Fitting a minibinder to the loops and strand edge of chagasin

A protein surface that combines an exposed strand edge with protruding loops poses a double chemical problem. The backbone groups along the edge need well-aligned hydrogen-bond partners, while the nearby rings, hydroxyls and charges each need a suitable neighbor in exchange for the water they lose. Such a site is found on chagasin, a cysteine protease inhibitor from Trypanosoma.

The target sequence: MSHKVTKAHNGATLTVAVGELVEIQLPSNPTTGFAWYFEGGTKESPNESMFTVENKYFPPDSKLLGAGGTEHFHVTVKAAGTHAVNLTYMRPWTGPSHDSERFTVYLKAN

The starting minibinder: MKLKEPIYSLDNLTEEEAEEIQKELIEYGKKKYPNVYVEKFYDIDDKLVLESYAFQDDKGNGIFIFVIEDTKDGKYNIKYEFLEQ

Predicted starting complex, target first:
Amino acid sequence: MSHKVTKAHNGATLTVAVGELVEIQLPSNPTTGFAWYFEGGTKESPNESMFTVENKYFPPDSKLLGAGGTEHFHVTVKAAGTHAVNLTYMRPWTGPSHDSERFTVYLKAN
Amino acid sequence: MKLKEPIYSLDNLTEEEAEEIQKELIEYGKKKYPNVYVEKFYDIDDKLVLESYAFQDDKGNGIFIFVIEDTKDGKYNIKYEFLEQ
């Protein structure tokens, strides 16, 4: 069973099982150089003993100039505990600003 | 290659056109800028669907960025721009 997580779940805590897949789906337009990243400008999990991550990009169905797609973060929980998944929408060579869009979800695994 | 500023889009390119333009943009960036950041984006089938290049001066003040997107209809889009920091 997978959990679908969107921007509506920002700040939420979800109860999951160890080994369970969580699909975080966020609007993203990397044609602008912006995308979602963990701290430090990486798509890799900050701690793979807590959860692993796979990033995928889905282009928009309708191709208008400037139209964006969706980034998926496929998170697999590896250990019991409550794990924070913190993402920031930014250009990685610039890094985050106080105005950067952020997303957080908490995964409580028993 | 003469590049328009600040933003230019090249749409509906064939694979061959996109490869040639990508080569030219990479050569331009390497000639002008000492640093490059490259990122690749993949779909669920692990197919490369978007590739991003960012070329920077050694202080991070000037940047040349281009993005190549596979539109999945056998065509590609390229967008490039110049940014000041």
């Amino acid at each position: 069973m997978s959990h679908k997580v969107t921007k509506a779940h920002n700040g939420a805590t979800l109860t999951v099982a160890v080994g369970e897949l969580v699909e975080i789906q966020l609007p993203s337009n990397p044609t602008t150089g912006f995308a979602w990243y963990f701290e430090g400008g990486t798509k890799e999990s900050p701690n793979e003993s807590m959860f692993t991550v796979e990033n995928k990009y889905f282009p928009p169905d309708s191709k208008l100039l400037g139209a964006g797609g969706t980034e998926h973060f496929h998170v697999t929980v590896k250990a019991a505990g409550t794990h924070a998944v913190n993402l920031t929408y930014m250009r990685p060579w610039t890094g985050p600003s106080h105005d950067s869009e952020r997303f957080t979800v908490y995964l409580k695994a028993n | 290659m003469k590049l328009k500023e600040p933003i230019y889009s090249l749409d509906n390119l064939t694979e061959e056109e996109a490869e040639e333009i990508q080569k030219e943009l990479i050569e331009y960036g390497k000639k002008k800028y000492p640093n490059v950041y490259v990122e690749k984006f993949y779909d669920i089938d692990d197919k490369l669907v978007l590739e991003s290049y960012a070329f920077q001066d050694d202080k991070g003040n000037g940047i040349f960025i281009f993005v190549i997107e596979d539109t999945k209809d056998g065509k590609y889009n390229i967008k490039y721009e110049f940014l000041e920091q």

All structures and outcomes described here were predicted by computation, and none was checked in an experiment. Each mutant carried a single replacement, chosen by a script, and was compared with the current lead, meaning the best design up to that point.

The first mutant carried Y42M, in the binder's second strand, where the tyrosine formed a backbone-to-backbone hydrogen bond with target Y57. The predicted effect on binding, judged against the starting design, was a reduction. Methionine kept the hydrogen bond, so the contacts did not explain the loss. Tyrosine may have been better at holding the strand in shape.

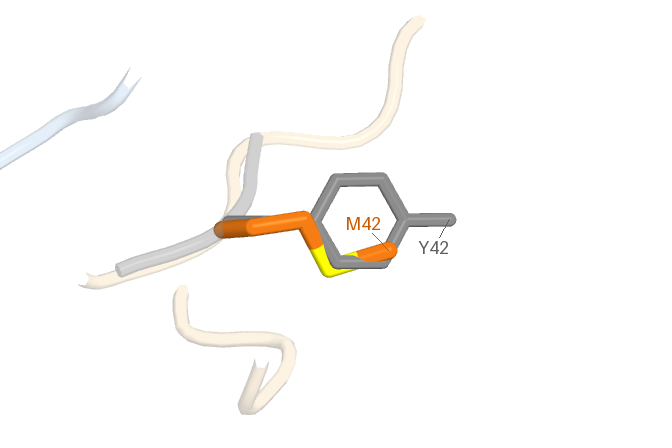
Y42M, with no target residue near enough to draw; close-ups show the old side chain in gray, the new one in orange and target residues in blue. In every panel, a dashed line is a polar contact in that particular model; the text follows the consensus of the predictions, so the two can differ.

D43W changed the adjacent loop residue, an aspartate that only grazed target K56 and Y57. Its computed effect on binding was strongly unfavorable. The mutant could not be placed on chagasin with confidence. Perhaps the loop could not accommodate a bulky indole, or needed aspartate to make its turn.

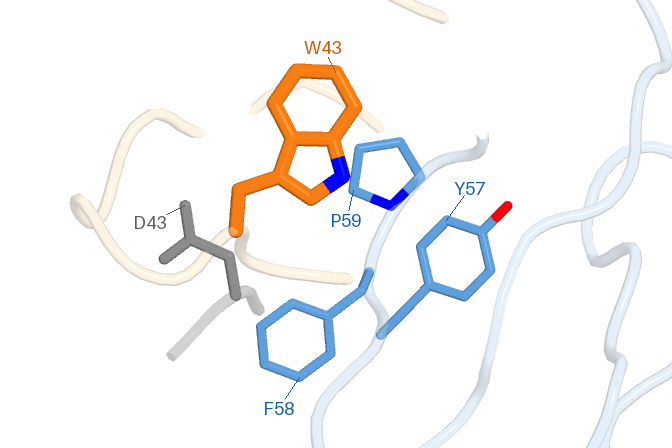
D43W, shown with target Y57, F58 and P59.

Y8N replaced a tyrosine in the binder's first strand that had no lasting contact with chagasin. The binder bearing it was predicted to engage the target about as tightly as the current lead did. Asparagine made no lasting contact either, which probably explained the indifference, and it was not kept.

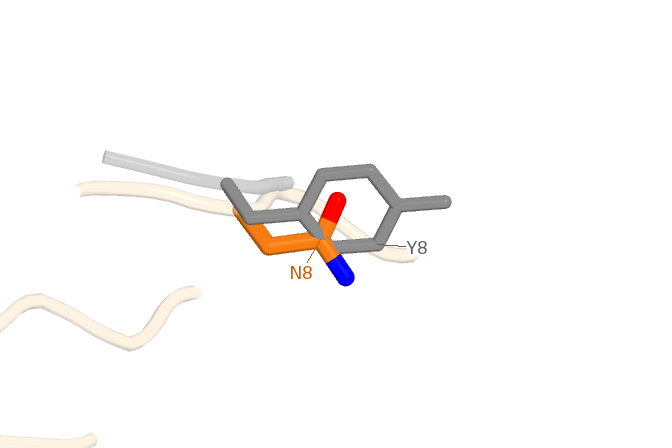
Y8N, with no target residue close enough to appear.

F41Y added a hydroxyl to a second-strand ring that rested against target P30, A35 and Y57. In the model, this was a probable wash. Tyrosine kept those partners and formed a hydrogen bond to target Y37, while binder L50 lost touch with target T31. The new bond may only have repaid the cost of stripping water from the hydroxyl. The starting design remained the current lead.

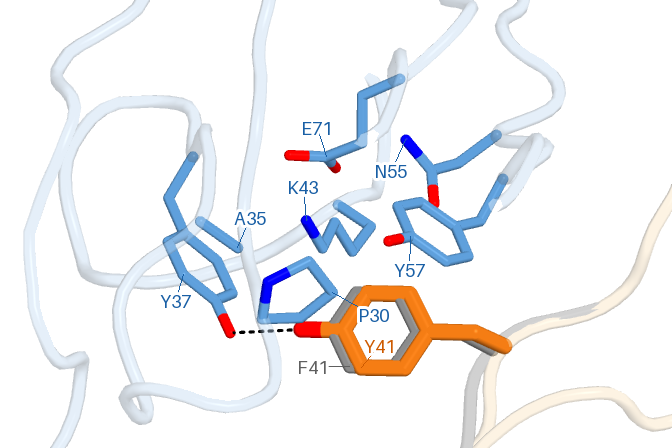
F41Y among target residues including P30, A35, Y37 and Y57.

F66Y made the same chemical change in the fourth strand, at a phenylalanine with no steady target contact. Predicted binding by this mutant surpassed that of the current lead, and it took over that role. The tyrosine settled against target T31. Binder F64 gained contact with target T31 and T32, and binder Q56 with target W93, while binder I65 and V67 let go of W93 and T31, respectively. The benefit may therefore have come from a resettling of this part of the sheet.

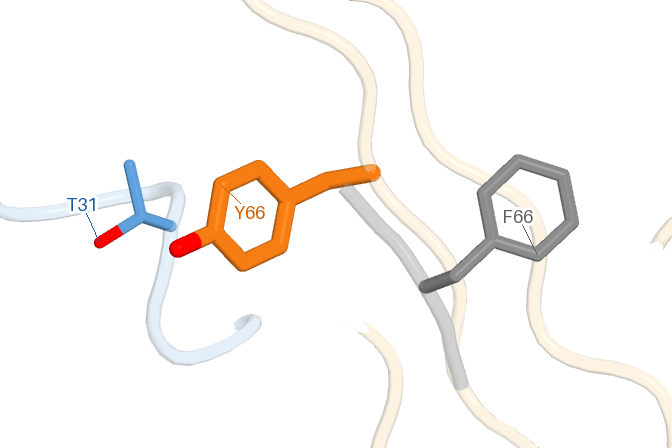
F66Y beside target T31.

Y42Q, made with F66Y in place, returned to the tyrosine whose backbone paired with target Y57. The modelled effect on binding was a large reduction, and no reliable arrangement of the complex emerged. Methionine and glutamine are both more flexible than tyrosine and less inclined to form strands, so both may have loosened the pairing, with polar glutamine the poorer substitute.

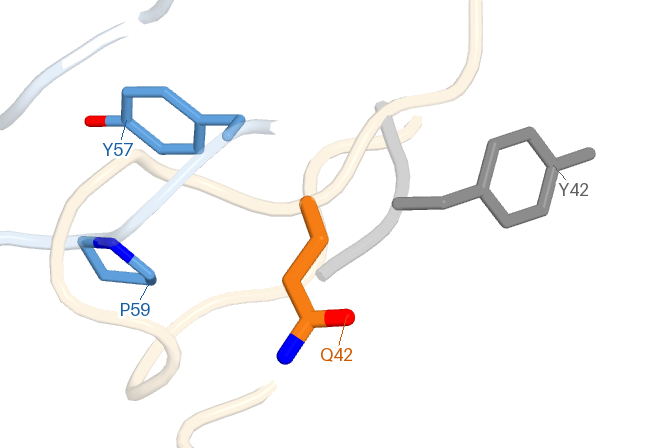
Y42Q laid onto the earlier design's pose, with target Y57 and P59.

Y37I altered the binder's own Y37, a second-strand residue lying against target P92 and W93. Its computed effect on binding was essentially null, and tyrosine stayed. Isoleucine reached the same partners, and binder L83 picked up contact with target W93. Nonpolar surface seemed to be enough here, with or without a ring.

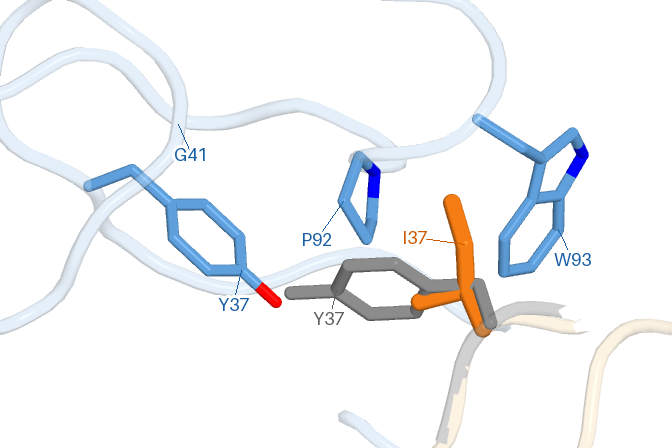
Binder replacement Y37I, with target Y37, G41, P92 and W93.

I68Q put an amide in place of a fourth-strand isoleucine that only brushed target T31. The binder bearing it was expected to engage chagasin more tightly than the current lead did, so I68Q was carried forward alongside F66Y. Glutamine also just brushed T31, leaving the gain unexplained by contacts. A polar side chain may simply have suited the rim of the interface better.

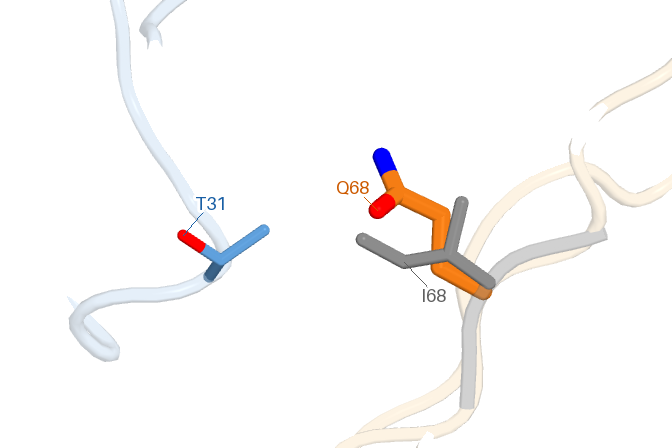
I68Q near target T31.

L50I moved the branch point of a third-strand leucine that sat against target P30 and T31. On the target, the prediction was a probable wash, and leucine was retained. Isoleucine held on to P30 and exchanged T31 for target Y57, while binder E39 lost its hydrogen bond to target Y37. The two similarly sized hydrocarbons apparently served about equally well.

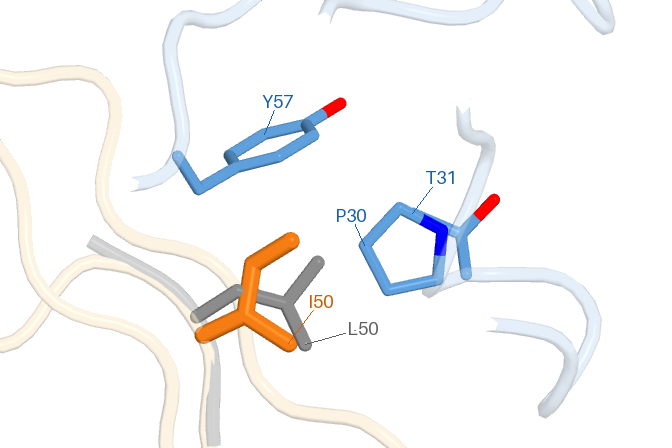
L50I, with target P30, T31 and Y57.

E39I removed that second-strand glutamate, the hydrogen-bond partner of target Y37. Modelled binding by the mutant trailed that of the current lead. Isoleucine touched target W93 instead, and binder F41 reached target E71, but binder F64 and Y66 both came away from target T31. Since L50I had shed the same hydrogen bond without evident cost, the disturbed packing may have mattered as much as the missing carboxylate.

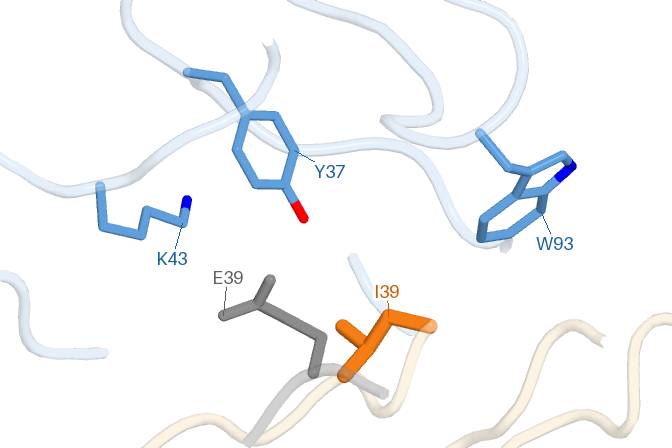
E39I, with target Y37, K43 and W93.

A54W greatly enlarged a third-strand alanine whose methyl group met target W93. The predicted effect on binding, relative to the current lead, was a steep reduction. The new tryptophan touched target G33 and R91 as well as W93, but wider contact need not mean better fit. It probably crowded a space where a methyl group had let the two surfaces approach closely.

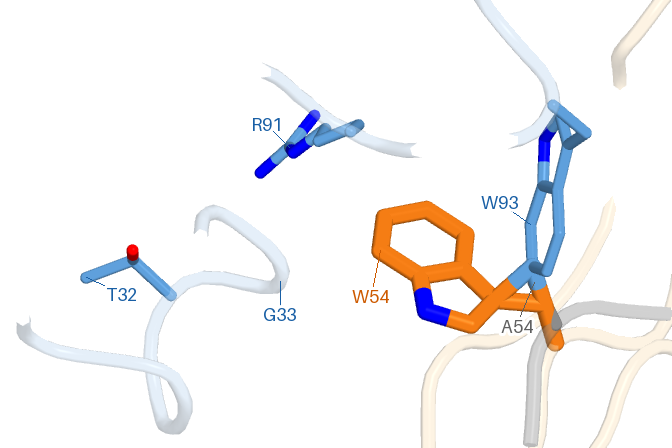
A54W, with target T32, G33, R91 and W93.

F64D placed a carboxylate in the fourth strand, where phenylalanine lay across target T31, T32, G33 and W93. The calculation rated its effect on binding as unfavorable. Aspartate scarcely reached W93. Binder Y37 and Q56 lost contact with target P92 and W93, respectively, and the salt bridge from binder E81 to target R91 disappeared. New contacts, including a hydrogen bond from binder Y66 to the backbone of target G33, apparently could not make up for the ring's broad nonpolar face.

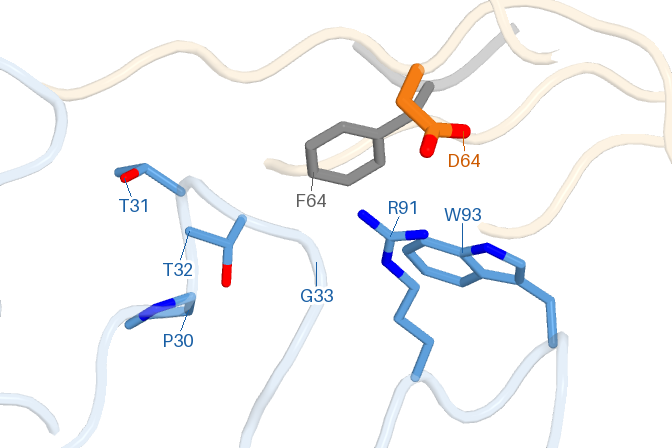
F64D, with target residues including T31, T32, G33 and W93.

F41T shrank the second-strand phenylalanine that rested on target P30, A35 and Y57. The binder bearing it was predicted to hold chagasin far less tightly than the current lead did. Threonine reached only Y57. Given that tyrosine had been tolerated here, the position seemed to need a large ring able to span the whole patch.

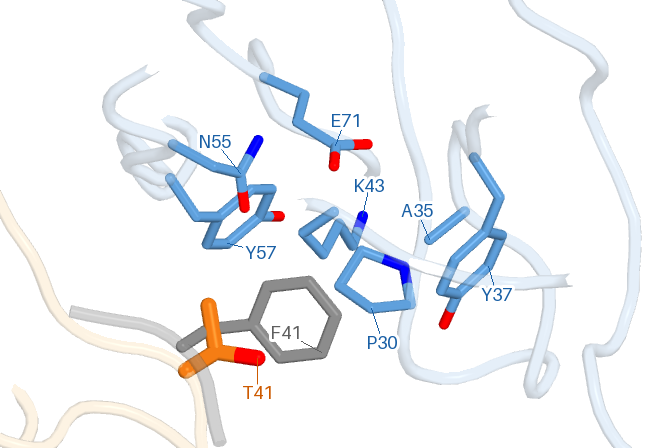
F41T among target residues including P30, A35, Y37 and Y57.

Q56V replaced a third-strand glutamine that leaned on target W93. In the model it was a probable improvement, and it joined F66Y and I68Q in the current lead. Valine kept the W93 contact, although binder E81 lost its salt bridge to target R91. A compact, nonpolar side chain that favors strands plausibly made a better neighbor for the indole than a flexible amide had.

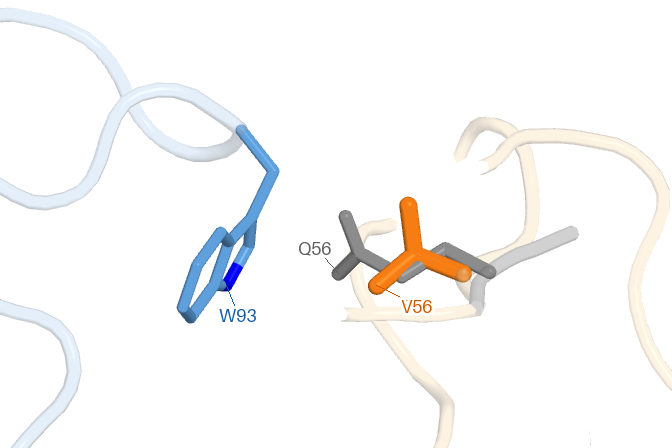
Q56V beside target W93.

G60L gave a side chain to a fourth-strand glycine with no persistent target contact. Computed binding by this mutant resembled that of the current lead, so glycine stayed. Leucine reached target W93 and T94, and binder E39 gained contact with target P92. Any benefit from that packing may have been offset by the loss of glycine's freedom to adopt unusual backbone angles.

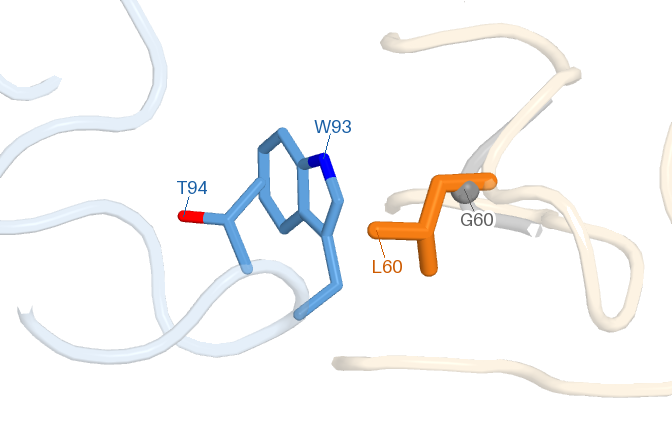
G60L, with target W93 and T94.

L50H brought an imidazole to the third-strand position where leucine met target P30 and T31. The expected effect on binding, compared with the current lead, was a reduction. Histidine made no stable contact with chagasin. Its flat, polar ring probably fitted against the proline less well than leucine or isoleucine had.

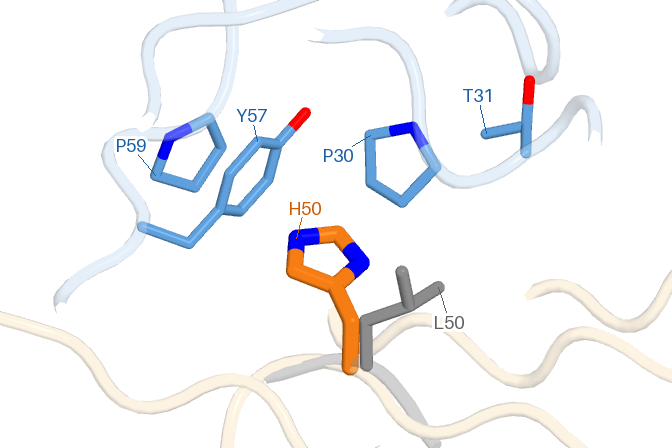
L50H, with target P30, T31, Y57 and P59.

L50I was then tried again, this time with Q56V present and the leucine still against target P30 and T31. Its effect on predicted binding came out as roughly null, and the current lead stood. Isoleucine again lay on target P30 and Y57, supporting the idea that hydrocarbon character mattered more here than the exact branching.

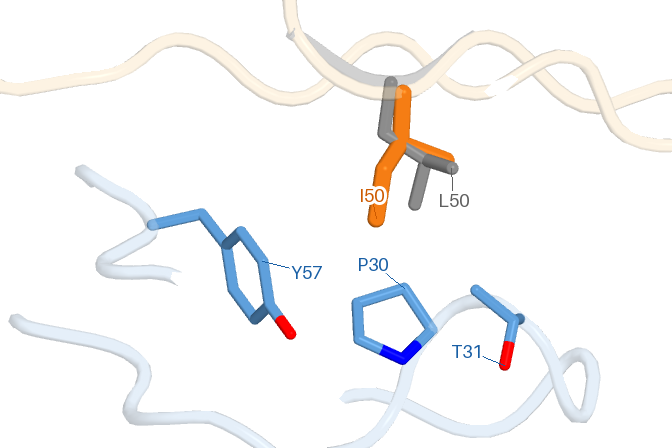
L50I in the design carrying Q56V, with target P30, T31 and Y57.

The best design overall combined F66Y, I68Q and Q56V. It was predicted to bind far better than the starting minibinder, and its interface was modelled with confidence.

The final sequence: MKLKEPIYSLDNLTEEEAEEIQKELIEYGKKKYPNVYVEKFYDIDDKLVLESYAFVDDKGNGIFIYVQEDTKDGKYNIKYEFLEQ

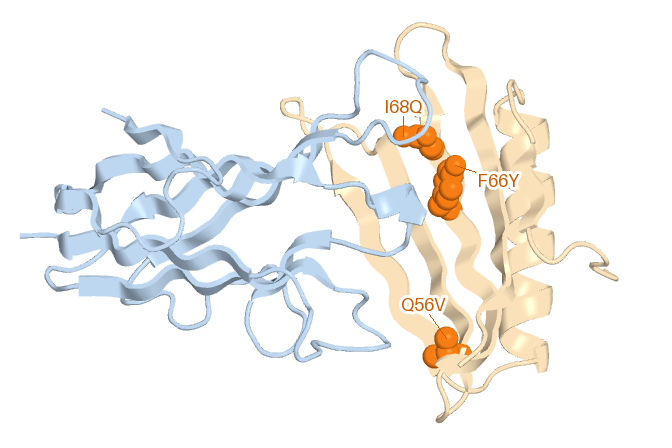
The whole final complex, with chagasin in pale blue, the binder in pale orange and the side chains that differ from the start as orange spheres.

Along chagasin's strand edge, the predictions favored a backbone pairing between binder position 42 and target Y57, with tyrosine at 42 and aspartate retained at 43. Nearby, they favored an aromatic ring at binder position 41 to cover target P30, A35 and Y57, leucine or isoleucine at 50, and glutamate at 39 facing target Y37. Around target T31 and W93, the preferred binder had a small alanine at 54, valine at 56, phenylalanine at 64 and tyrosine at 66, with tyrosine or isoleucine at 37 and a polar glutamine at 68 on the margin.

The predictions argued against tryptophan's bulk at binder positions 43 and 54, flexible substitutes at 42, isoleucine at 39, and small or polar residues in place of the nonpolar ones at 41, 50 and 64. Extra contacts alone did not reliably help: the favored binder kept its strand pairing and matched the size and polarity of each side chain to the patch opposite it.